# Designing an antibody Fv against the chaperone SpaK

Our target is SpaK, a type III secretion system chaperone from Pararobbsia.

Target sequence, possibly a single domain: MHVDVVALLEEGLRMVGRESLISPGLEAHSTIALDFNDSASIMIDQIDGDIWFSATLEITDERWESAALAILECVSEQSEYIASRAPSIFKRPGLVDLYALVSENFLGDAEAFLSALEGFQARVHQLFEVIA

Starting Fv, with heavy (HC) and light (LC) chains each numbered sequentially: VH: DVQLQESGPSLVKPSQTLSLTCSVTGDSVKGKLLSWIRKFPGNRLEYMGYVLSIRLIFYNPSLKSRISITRDTSKNQYYLDLNSVTTEDTATYYCANLAKAYWGQGTLVTVSA VL: DIVLTQSPATLSVTPGNSVSLSCRASQSVSDSLHWYQQKSHESPRLLIKYASESISGIPSRFSGSGSGTDFTLSINSVETEDFGMYFCQQRYDEPQTFGGGTKLEIK

Here is the predicted structure of the unmutated complex.
């Protein structure tokens, strides 16, 4: 199935009065990066028709250990816009990655897509605060 | 058919909190964008703010954090609270899904001593 | 905030004539400019979205044009049911704002 992620994002931003954020020349076949104040950037990728949201956060080993339960509580919470119901988390040296495959039910119109994106941003912000 | 209906008191005293409910019927679809708009005497419209179904909320800075927009999915309702009202808050209040062009009928709230 | 200035404030017209209503933005809003009609005791009704896109169920005598800062709503052959208030709205940048309105009244 072909999904026009750029069109979904643009229509969504227009709905909420944030059209000024739309950059000329966005293309559906490249990673789209969205920067949020006080939070990590969110990446949107389209791979073989699947739409992925992702974010990468910096974390020390000490903070990883001390916040482990809070991190688990954050990432185990379920969301309907995630196909697997909860995001995947990957720990790397000095970094943690959060990934979510967007459910097809949230790709059918811009209102649904924007709600999924804002849901993921909220989860990333929550994780950001937990590990700060 | 989707219907939005505002309800709440028609008269509020200065310094009190104005509380309104927007009831939704005919739709249980998730991801709904709900806006509150008010129309002052003299036909001036002001966009007050919005809520999405997940967590995105916007408040017009002109309302100086006096405003709260919330929802209750179990009752299929949205709420507007406006604190510390003055006579300048006298207006007709609308709830609307601007993406789908659905508007409630509006409710007149008068702020008077 | 983006200020939308509508002119004229009041427009008197004989049914059957055509009119143009102006909306000017204080800065570019691209094509993110929408037109509403509001009759007495009714809720606003969307007439035109994104400066010029038609809305299903709205008479074809309503049309919109413009981009950037200058926008026009045209009503070809005004009918008696068209009298009321007309508002423009921008959704380009937060907060969303409305124009002050143009009252269309019978001459």
């Amino acid at each position: 199935m072909h999904v026009d992620v750029v069109a979904l994002l643009e229509e969504g931003l227009r709905m909420v009065g944030r059209e000024s954020l739309i950059s000329p020349g966005l293309e559906a076949h490249s990673t789209i990066a969205l920067d949020f104040n006080d939070s990590a950037s969110i990446m949107i990728d389209q791979i073989d028709g699947d739409i992925w949201f992702s974010a990468t956060l910096e974390i020390t080993d000490e903070r990883w250990e001390s916040a482990a339960l809070a991190i688990l509580e954050c990432v185990s919470e379920q969301s309907e816009y995630i196909a697997s119901r909860a995001p995947s988390i990957f720990k790397r040296p000095g970094l943690v990655d959060l990934y979510a495959l967007v459910s097809e039910n949230f790709l059918g119109d811009a209102e649904a897509f924007l709600s999924a994106l804002e849901g993921f941003q909220a989860r990333v912000h929550q994780l950001f605060e937990v590990i700060a | 058919d989707v219907q939005l209906q505002e309800s709440g008191p028609s008269l509020v005293k200065p310094s009190q909190t104005l509380s309104l409910t927007c009831s939704v019927t005919g739709d249980s679809v998730k991801g709904k964008l709900l806006s509150w708009i008010r129309k002052f005497p003299g036909n001036r419209l002001e966009y007050m703010g919005y809520v999405l179904s997940i967590r995105l909320i916007f408040y017009n800075p002109s309302l100086k954090s006096r405003i709260s927009i919330t929802r209750d999915t179990s009752k299929n309702q949205y709420y507007l609270d406006l604190n510390s009202v003055t006579t300048e808050d006298t207006a007709t209040y609308y709830c609307a899904n601007l993406a789908k062009a659905y508007w409630g009928q509006g409710t007149l709230v008068t702020v008077s001593a | 905030d983006i200020v939308l200035t509508q002119s004229p404030a009041t427009l008197s017209v004989t049914p059957g004539n055509s009119v143009s209503l102006s909306c000017r933005a204080s800065q570019s809003v691209s094509d993110s400019l929408h037109w509403y009609q509001q009759k007495s005791h009714e809720s606003p009704r969307l007439l035109i979205k994104y400066a010029s896109e038609s809305i299903s169920g709205i008479p074809s005598r309503f049309s919109g044009s413009g981009s950037g800062t200058d926008f026009t709503l045209s009503i070809n052959s005004v009918e008696t049911e068209d009298f009321g208030m007309y508002f423009c709205q921008q959704r380009y940048d937060e907060p969303q704002t409305f124009g002050g309105g143009t009252k269309l009244e019978i001459k």

Every structure and binding outcome here is a computed prediction, not a measurement.

## Mutant 1

We begin with HC Gly31 to Asn in CDR-H1 and HC Lys100 to Arg in CDR-H3. Neither original residue has contacts we can trust, since the starting Fv cannot be placed reliably on SpaK. The mutant is predicted to outperform the start and becomes the best design so far.

Asn31 rests against the target's Ser115, while Arg100 forms salt bridges with its Asp109 and Glu111. Arginine's broad, charged tip plausibly suits these neighbouring acids, though either mutation could be responsible.

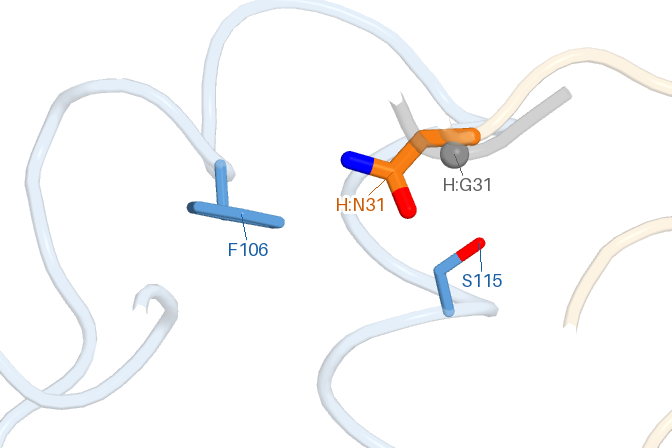
HC Gly31 to Asn near Phe106 and Ser115, with the old side chain gray, the new one orange and target residues blue. In every panel, a dashed line is a polar contact in that particular model; only those that persist from model to model count as bonds in the text.

## Mutant 2

Next comes LC Ser30 to Arg, in CDR-L1, where the serine only grazes the target's Glu19. The predicted effect is stronger binding, and we keep the mutation.

Arg30 donates a hydrogen bond to the backbone of target Ile22, and HC Arg55 gains contact with target His125. The longer side chain probably helps by reaching partners that serine cannot.

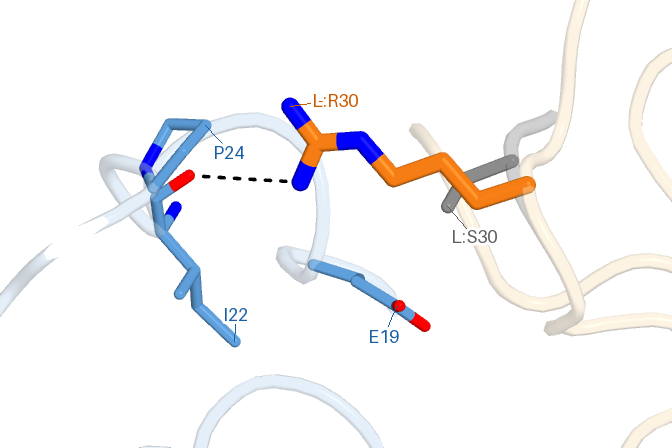
LC Ser30 to Arg, with target Glu19, Ile22 and Pro24.

## Mutant 3

Now take HC Leu52 to Ile with LC Tyr92 to Asn. Leu52, in CDR-H2, leans on target Leu114. Tyr92, in CDR-L3, lies against target Glu19 and Ser20 and makes backbone hydrogen bonds with both. The short version: much worse predicted binding, so we drop the pair.

No dependable binding mode remains. Isoleucine branches closer to the backbone, and asparagine lacks the broad aromatic face, so either could spoil the fit.

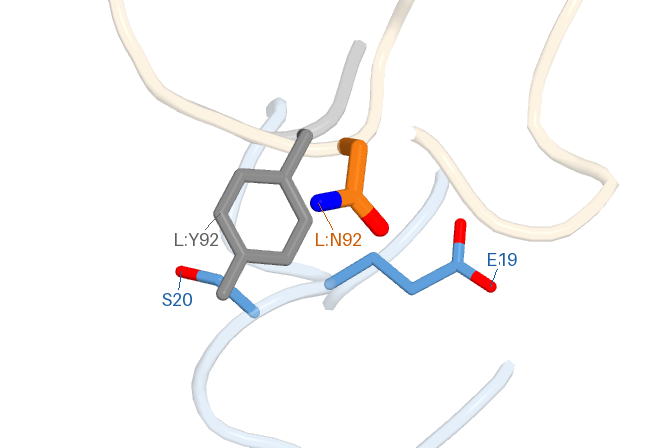
LC Tyr92 to Asn, with target Glu19 and Ser20.

## Mutant 4

Here we try LC Ser32 to Ile and LC Arg91 to Tyr. Ser32, in CDR-L1, hydrogen-bonds to target Glu19, while Arg91, in CDR-L3, skims the target from Arg14 to Glu19. This mutant is predicted to fall far below the best design so far, and we discard it.

The model cannot settle on a complex. Isoleucine has no hydroxyl to offer Glu19, and a rigid tyrosine ring may crowd the surface, but we cannot separate those effects.

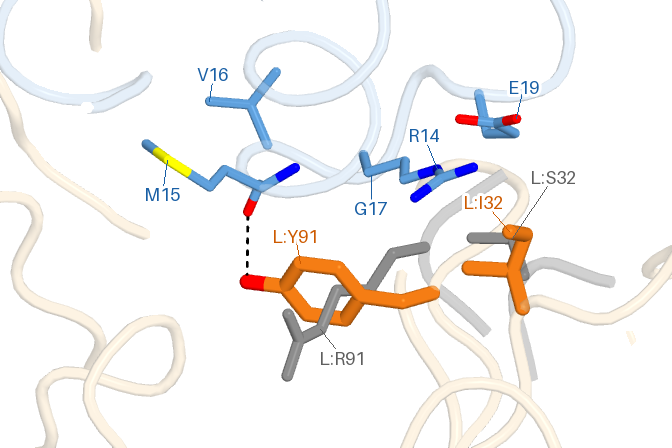
LC Arg91 to Tyr and LC Ser32 to Ile, with target Arg14, Met15, Val16, Gly17 and Glu19.

## Mutant 5

Consider HC Ser53 to Asn and LC Gln96 to Phe. Ser53, in CDR-H2, sits against target Glu118 and hydrogen-bonds to it. Gln96, in CDR-L3, brushes target Met15, Val16 and Gly17. Binding is expected to get stronger, and both mutations carry forward.

Phe96 settles onto Val16 and Gly17, whereas Asn53 keeps only faint contact with Glu118. HC Leu33 loses its packing against target Glu111, and HC Arg55 loses His125 and a backbone hydrogen bond to Glu118. Perhaps covering a nonpolar patch with a ring outweighs these losses.

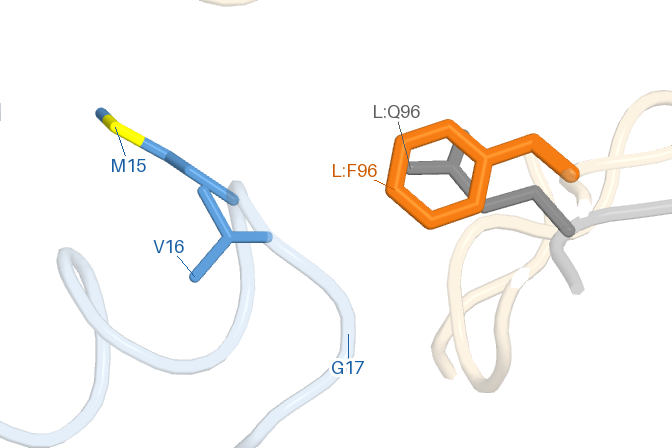
LC Gln96 to Phe, with target Met15, Val16 and Gly17.

## Mutant 6

We turn to HC Leu33 to Ile, in CDR-H1, where the leucine makes a backbone hydrogen bond with target Glu111. In short, there is no real change in predicted binding, and we stay with leucine.

Ile33 preserves that bond and nestles against target Met15 and Glu111. HC Lys32 also meets Glu111, and HC Arg55 recovers its backbone bond to Glu118. The extra contacts bring no clear predicted benefit.

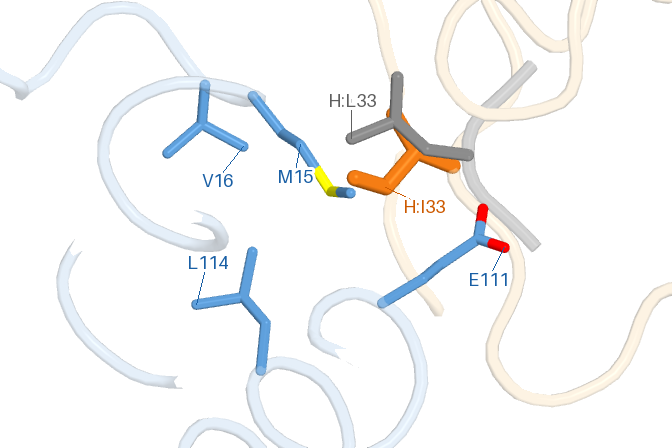
HC Leu33 to Ile, with target Met15, Val16, Glu111 and Leu114.

## Mutant 7

Now we reverse a charge with HC Arg55 to Asp, in CDR-H2. The arginine rests on Ala122, in a target helix. Against the best design so far, this mutant is predicted to do far worse, and we set it aside.

It has no credible placement on SpaK. Repulsion from the target's nearby Glu118 may contribute, at least with the loop in its present form.

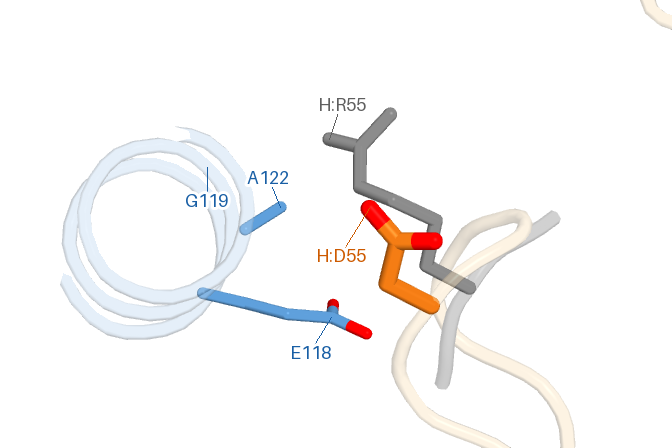
HC Arg55 to Asp, with target Glu118, Gly119 and Ala122.

## Mutant 8

This mutant combines HC Leu33 to Ile, HC Ile54 to Pro and HC Arg55 to Asp. Leu33 has its backbone bond to target Glu111, Arg55 touches target Ala122, and Ile54, in CDR-H2, has no stable partner. The computed effect is that binding strengthens, so all three stay.

Ile33 again adds contact with Met15 and Glu111. Asp55 touches Ala122 but sits near the like charge of Glu118, and LC Glu94 loses a salt bridge with target Arg18. Pro54 makes no lasting contact.

The contacts do not explain why an aspartate that fares so poorly alone is acceptable here. Proline may reshape or stiffen the loop, but we have evidence only for the combination.

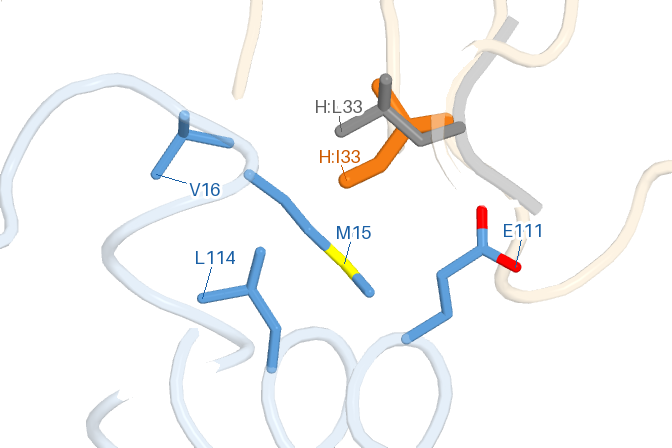
HC Leu33 to Ile, with target Met15, Val16, Glu111 and Leu114.

## Mutant 9

Next are HC Tyr50 to Trp and LC Arg30 to Lys. Tyr50, in CDR-H2, covers target Val16, and Arg30 by now forms a salt bridge with target Glu19. The short version is that binding is predicted to weaken, and we keep neither.

Trp50 still covers Val16, and LC Glu94 regains its bridge to Arg18, but Lys30 hardly reaches Glu19. Lysine's shorter reach may be the cost, although the larger ring could also contribute.

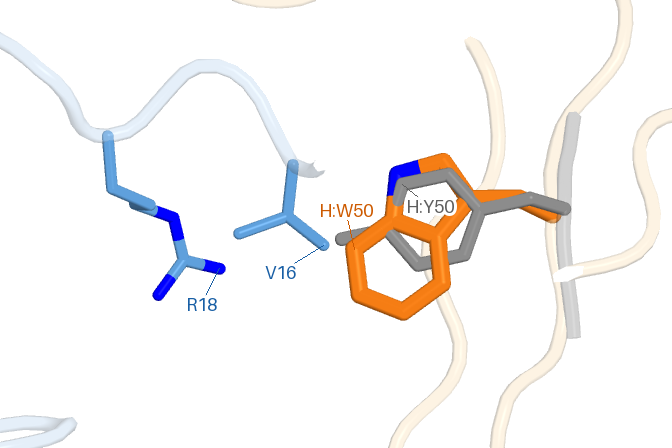
HC Tyr50 to Trp, with target Val16 and Arg18.

## Mutant 10

Two neighbours of target Glu111 change together: HC Ile33 to Thr and HC Asn97 to Asp. Ile33 contacts Met15 and Glu111, with a backbone bond to the latter, and Asn97, in CDR-H3, hydrogen-bonds to Glu111. The prediction puts this mutant far behind the best design so far, which stands.

We get no reliable complex. Aspartate would replace a hydrogen-bond donor with a negative charge beside an acid, and threonine offers Met15 less nonpolar surface. Both are plausible causes.

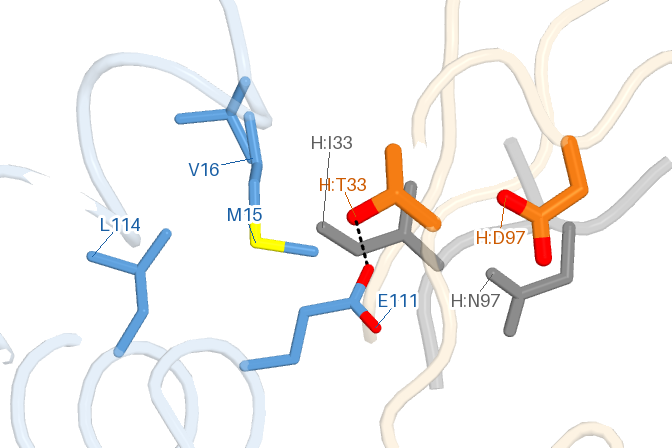
HC Ile33 to Thr and HC Asn97 to Asp, with target Met15, Val16, Glu111 and Leu114.

## Mutant 11

Now we pair HC Arg100 to Tyr with LC Tyr50 to His. Arg100 bridges target Asp109 and Glu111, while this tyrosine, in CDR-L2, lies against target Arg14. Binding is expected to get much weaker, and we leave both behind.

The Fv's position becomes uncertain. Tyrosine cannot form Arg100's salt bridges, and histidine gives Arg14 a smaller ring to lean on, so either loss might matter.

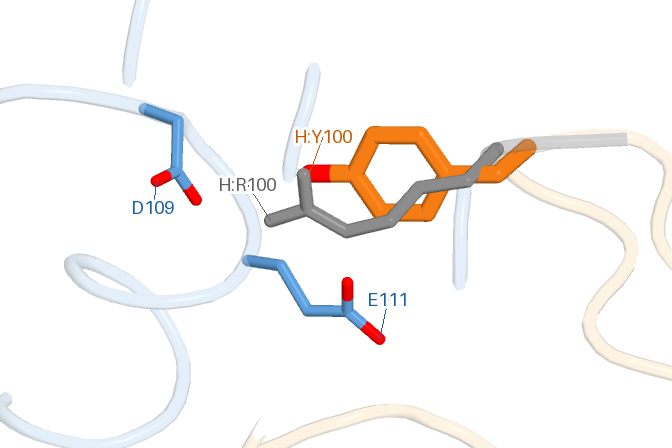
HC Arg100 to Tyr, with target Asp109 and Glu111.

## Mutant 12

Here are LC Asp31 to Gln and LC Arg91 to Thr. Asp31, in CDR-L1, forms a salt bridge with target Arg14 but also sits near the negative Glu19. Arg91 lightly touches target Arg14 and Gly17. In brief, modelled binding is worse, and we move on without them.

Gln31 holds no consistent contact, LC Ser32 loses a hydrogen bond to Arg14, and Thr91 remains marginal. HC Asp55 no longer sits close to Glu118, but that relief apparently cannot offset a looser hold on Arg14.

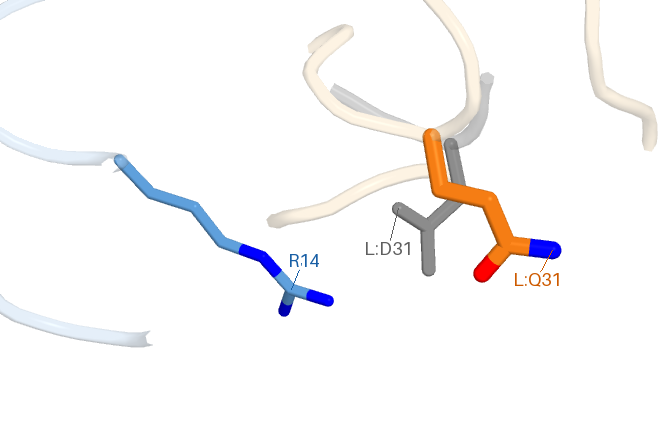
LC Asp31 to Gln, with target Arg14.

## Mutant 13

Within CDR-L3, we try LC Arg91 to Gly and LC Pro95 to Asn. Arg91 only grazes target Arg14 and Gly17, and Pro95 has no regular partner. This mutant is predicted to beat the best design so far and takes its place.

Gly91 just brushes Arg14, Gly17 and Glu19, and Asn95 makes no stable contact. Between them, however, LC Glu94 gains packing and a backbone hydrogen bond with Gly17, plus the salt bridge to Arg18. HC Asp55 also avoids its close approach to Glu118. A more flexible loop may be letting Glu94 settle in.

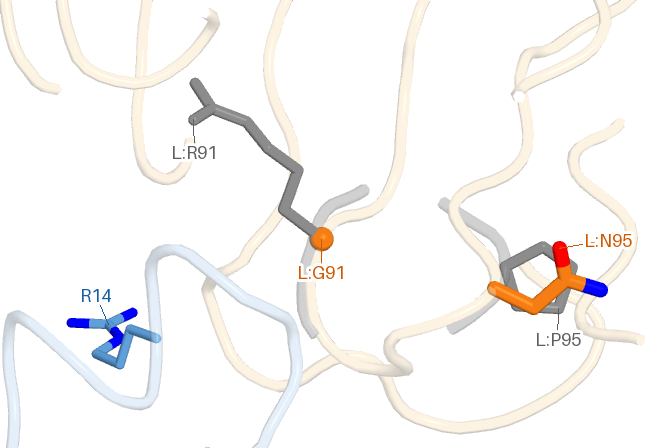
LC Arg91 to Gly and LC Pro95 to Asn, with target Arg14.

## Mutant 14

Next we take LC Asp31 to Asn and LC Tyr92 to Lys. Asp31 still pairs with target Arg14 near Glu19, and Tyr92 lies against Glu19. The predicted effect is weaker binding, so neither is retained.

Asn31 offers Arg14 a hydrogen bond in place of the salt bridge, and Lys92 merely skims target Gly17. LC Glu94 adds packing against Arg18. As with the earlier mutants at these positions, losing the charge or the ring could explain the decline.

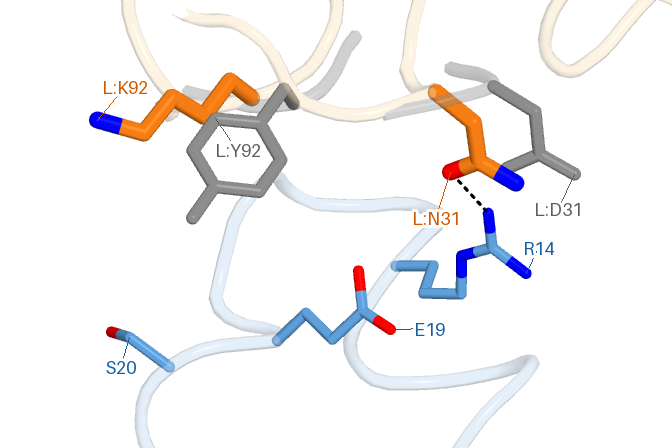
LC Tyr92 to Lys and LC Asp31 to Asn, with target Arg14, Glu19 and Ser20.

## Mutant 15

In CDR-H1, we try HC Asn31 to Arg and HC Lys32 to Asp. Asn31 touches target Phe106 and Ser115, hydrogen-bonding to the serine, while Lys32 rests against target Glu111. The short version: poorer computed binding, and the pair is dropped.

Arg31 contacts Phe106 and Ala112 and bonds to the backbone of target Asn105, but gives up Ser115. Asp32 puts a negative charge beside Glu111. The lost bond, the repulsion or both may be to blame.

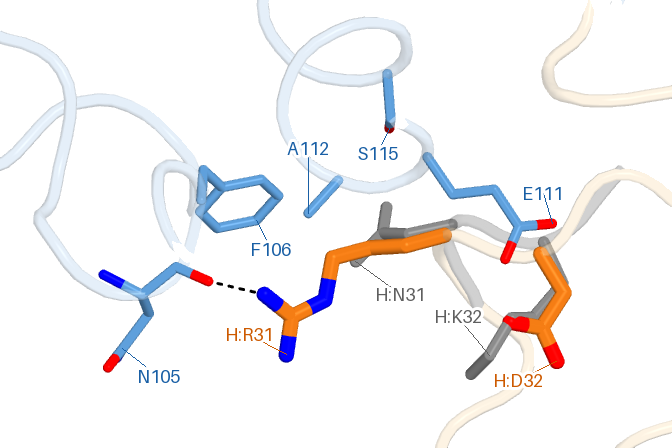
HC Asn31 to Arg and HC Lys32 to Asp, with target Asn105, Phe106, Glu111, Ala112 and Ser115.

## Mutant 16

Now consider HC Leu34 to Trp and HC Leu56 to Gly. Leu34, in CDR-H1, has no persistent target contact, and Leu56, in CDR-H2, presses against target Glu118. The mutant is predicted to outperform the best design so far, and we keep both.

Trp34 also makes no lasting contact, and Gly56 scarcely touches Glu118, so the contacts do not explain the gain. Internal packing or loop shape may have changed.

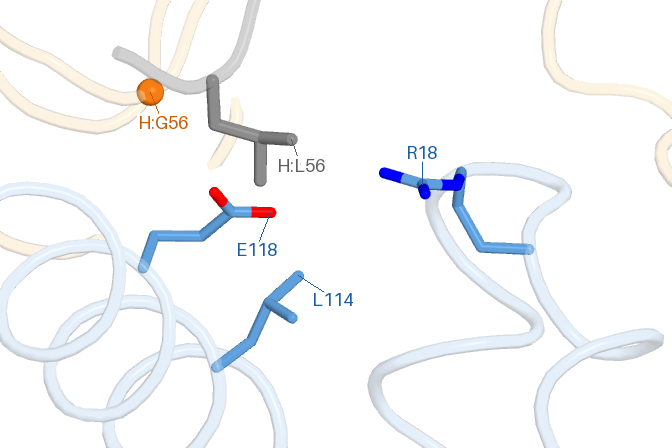
HC Leu56 to Gly, with target Arg18, Leu114 and Glu118.

## What SpaK wants from a binder

Mutant 16 is the best overall, with a confidently modelled interface and far better predicted binding than the start. It carries HC Asn31, Ile33, Trp34, Asn53, Pro54, Asp55, Gly56 and Arg100, along with LC Arg30, Gly91, Asn95 and Phe96.

Final sequence: VH: DVQLQESGPSLVKPSQTLSLTCSVTGDSVKNKIWSWIRKFPGNRLEYMGYVLNPDGIFYNPSLKSRISITRDTSKNQYYLDLNSVTTEDTATYYCANLARAYWGQGTLVTVSA VL: DIVLTQSPATLSVTPGNSVSLSCRASQSVRDSLHWYQQKSHESPRLLIKYASESISGIPSRFSGSGSGTDFTLSINSVETEDFGMYFCQQGYDENFTFGGGTKLEIK

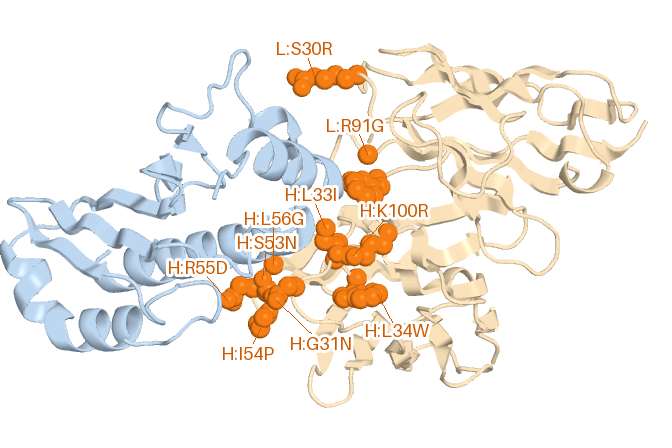
The whole final complex, with the target pale blue, the binder pale orange and side chains that differ from the start as orange spheres.

The predictions favor a binder that spans two largely helical stretches of SpaK, Arg14 to Glu19 and Glu111 to Ala122, and matches their charges locally. The target's Asp109 and Glu111 suit a positive HC Arg100, with HC Asn97 donating a hydrogen bond to Glu111. Its Glu80 pairs with HC Lys30, and its Glu19 with LC Arg30. Its Arg14 and Arg18 suit acids, LC Asp31 and Glu94, while LC Ser32 bonds to both Arg14 and Glu19.

For packing, the models favor HC Ile33, HC Tyr50 and LC Phe96 around the target's Met15 and Val16, and HC Leu52 against its Leu114. LC Tyr50 and Tyr92 provide rings for Arg14 and Glu19, and the small, polar HC Asn31 suits Ser115.

They argue against adding acids beside Glu111, neutralizing LC Asp31 or removing the ring at LC position 92, though each was tried only alongside another mutation. HC Asp55 is disfavored alone and accepted with Ile33 and Pro54, so judge such a mutation together with the loops around it.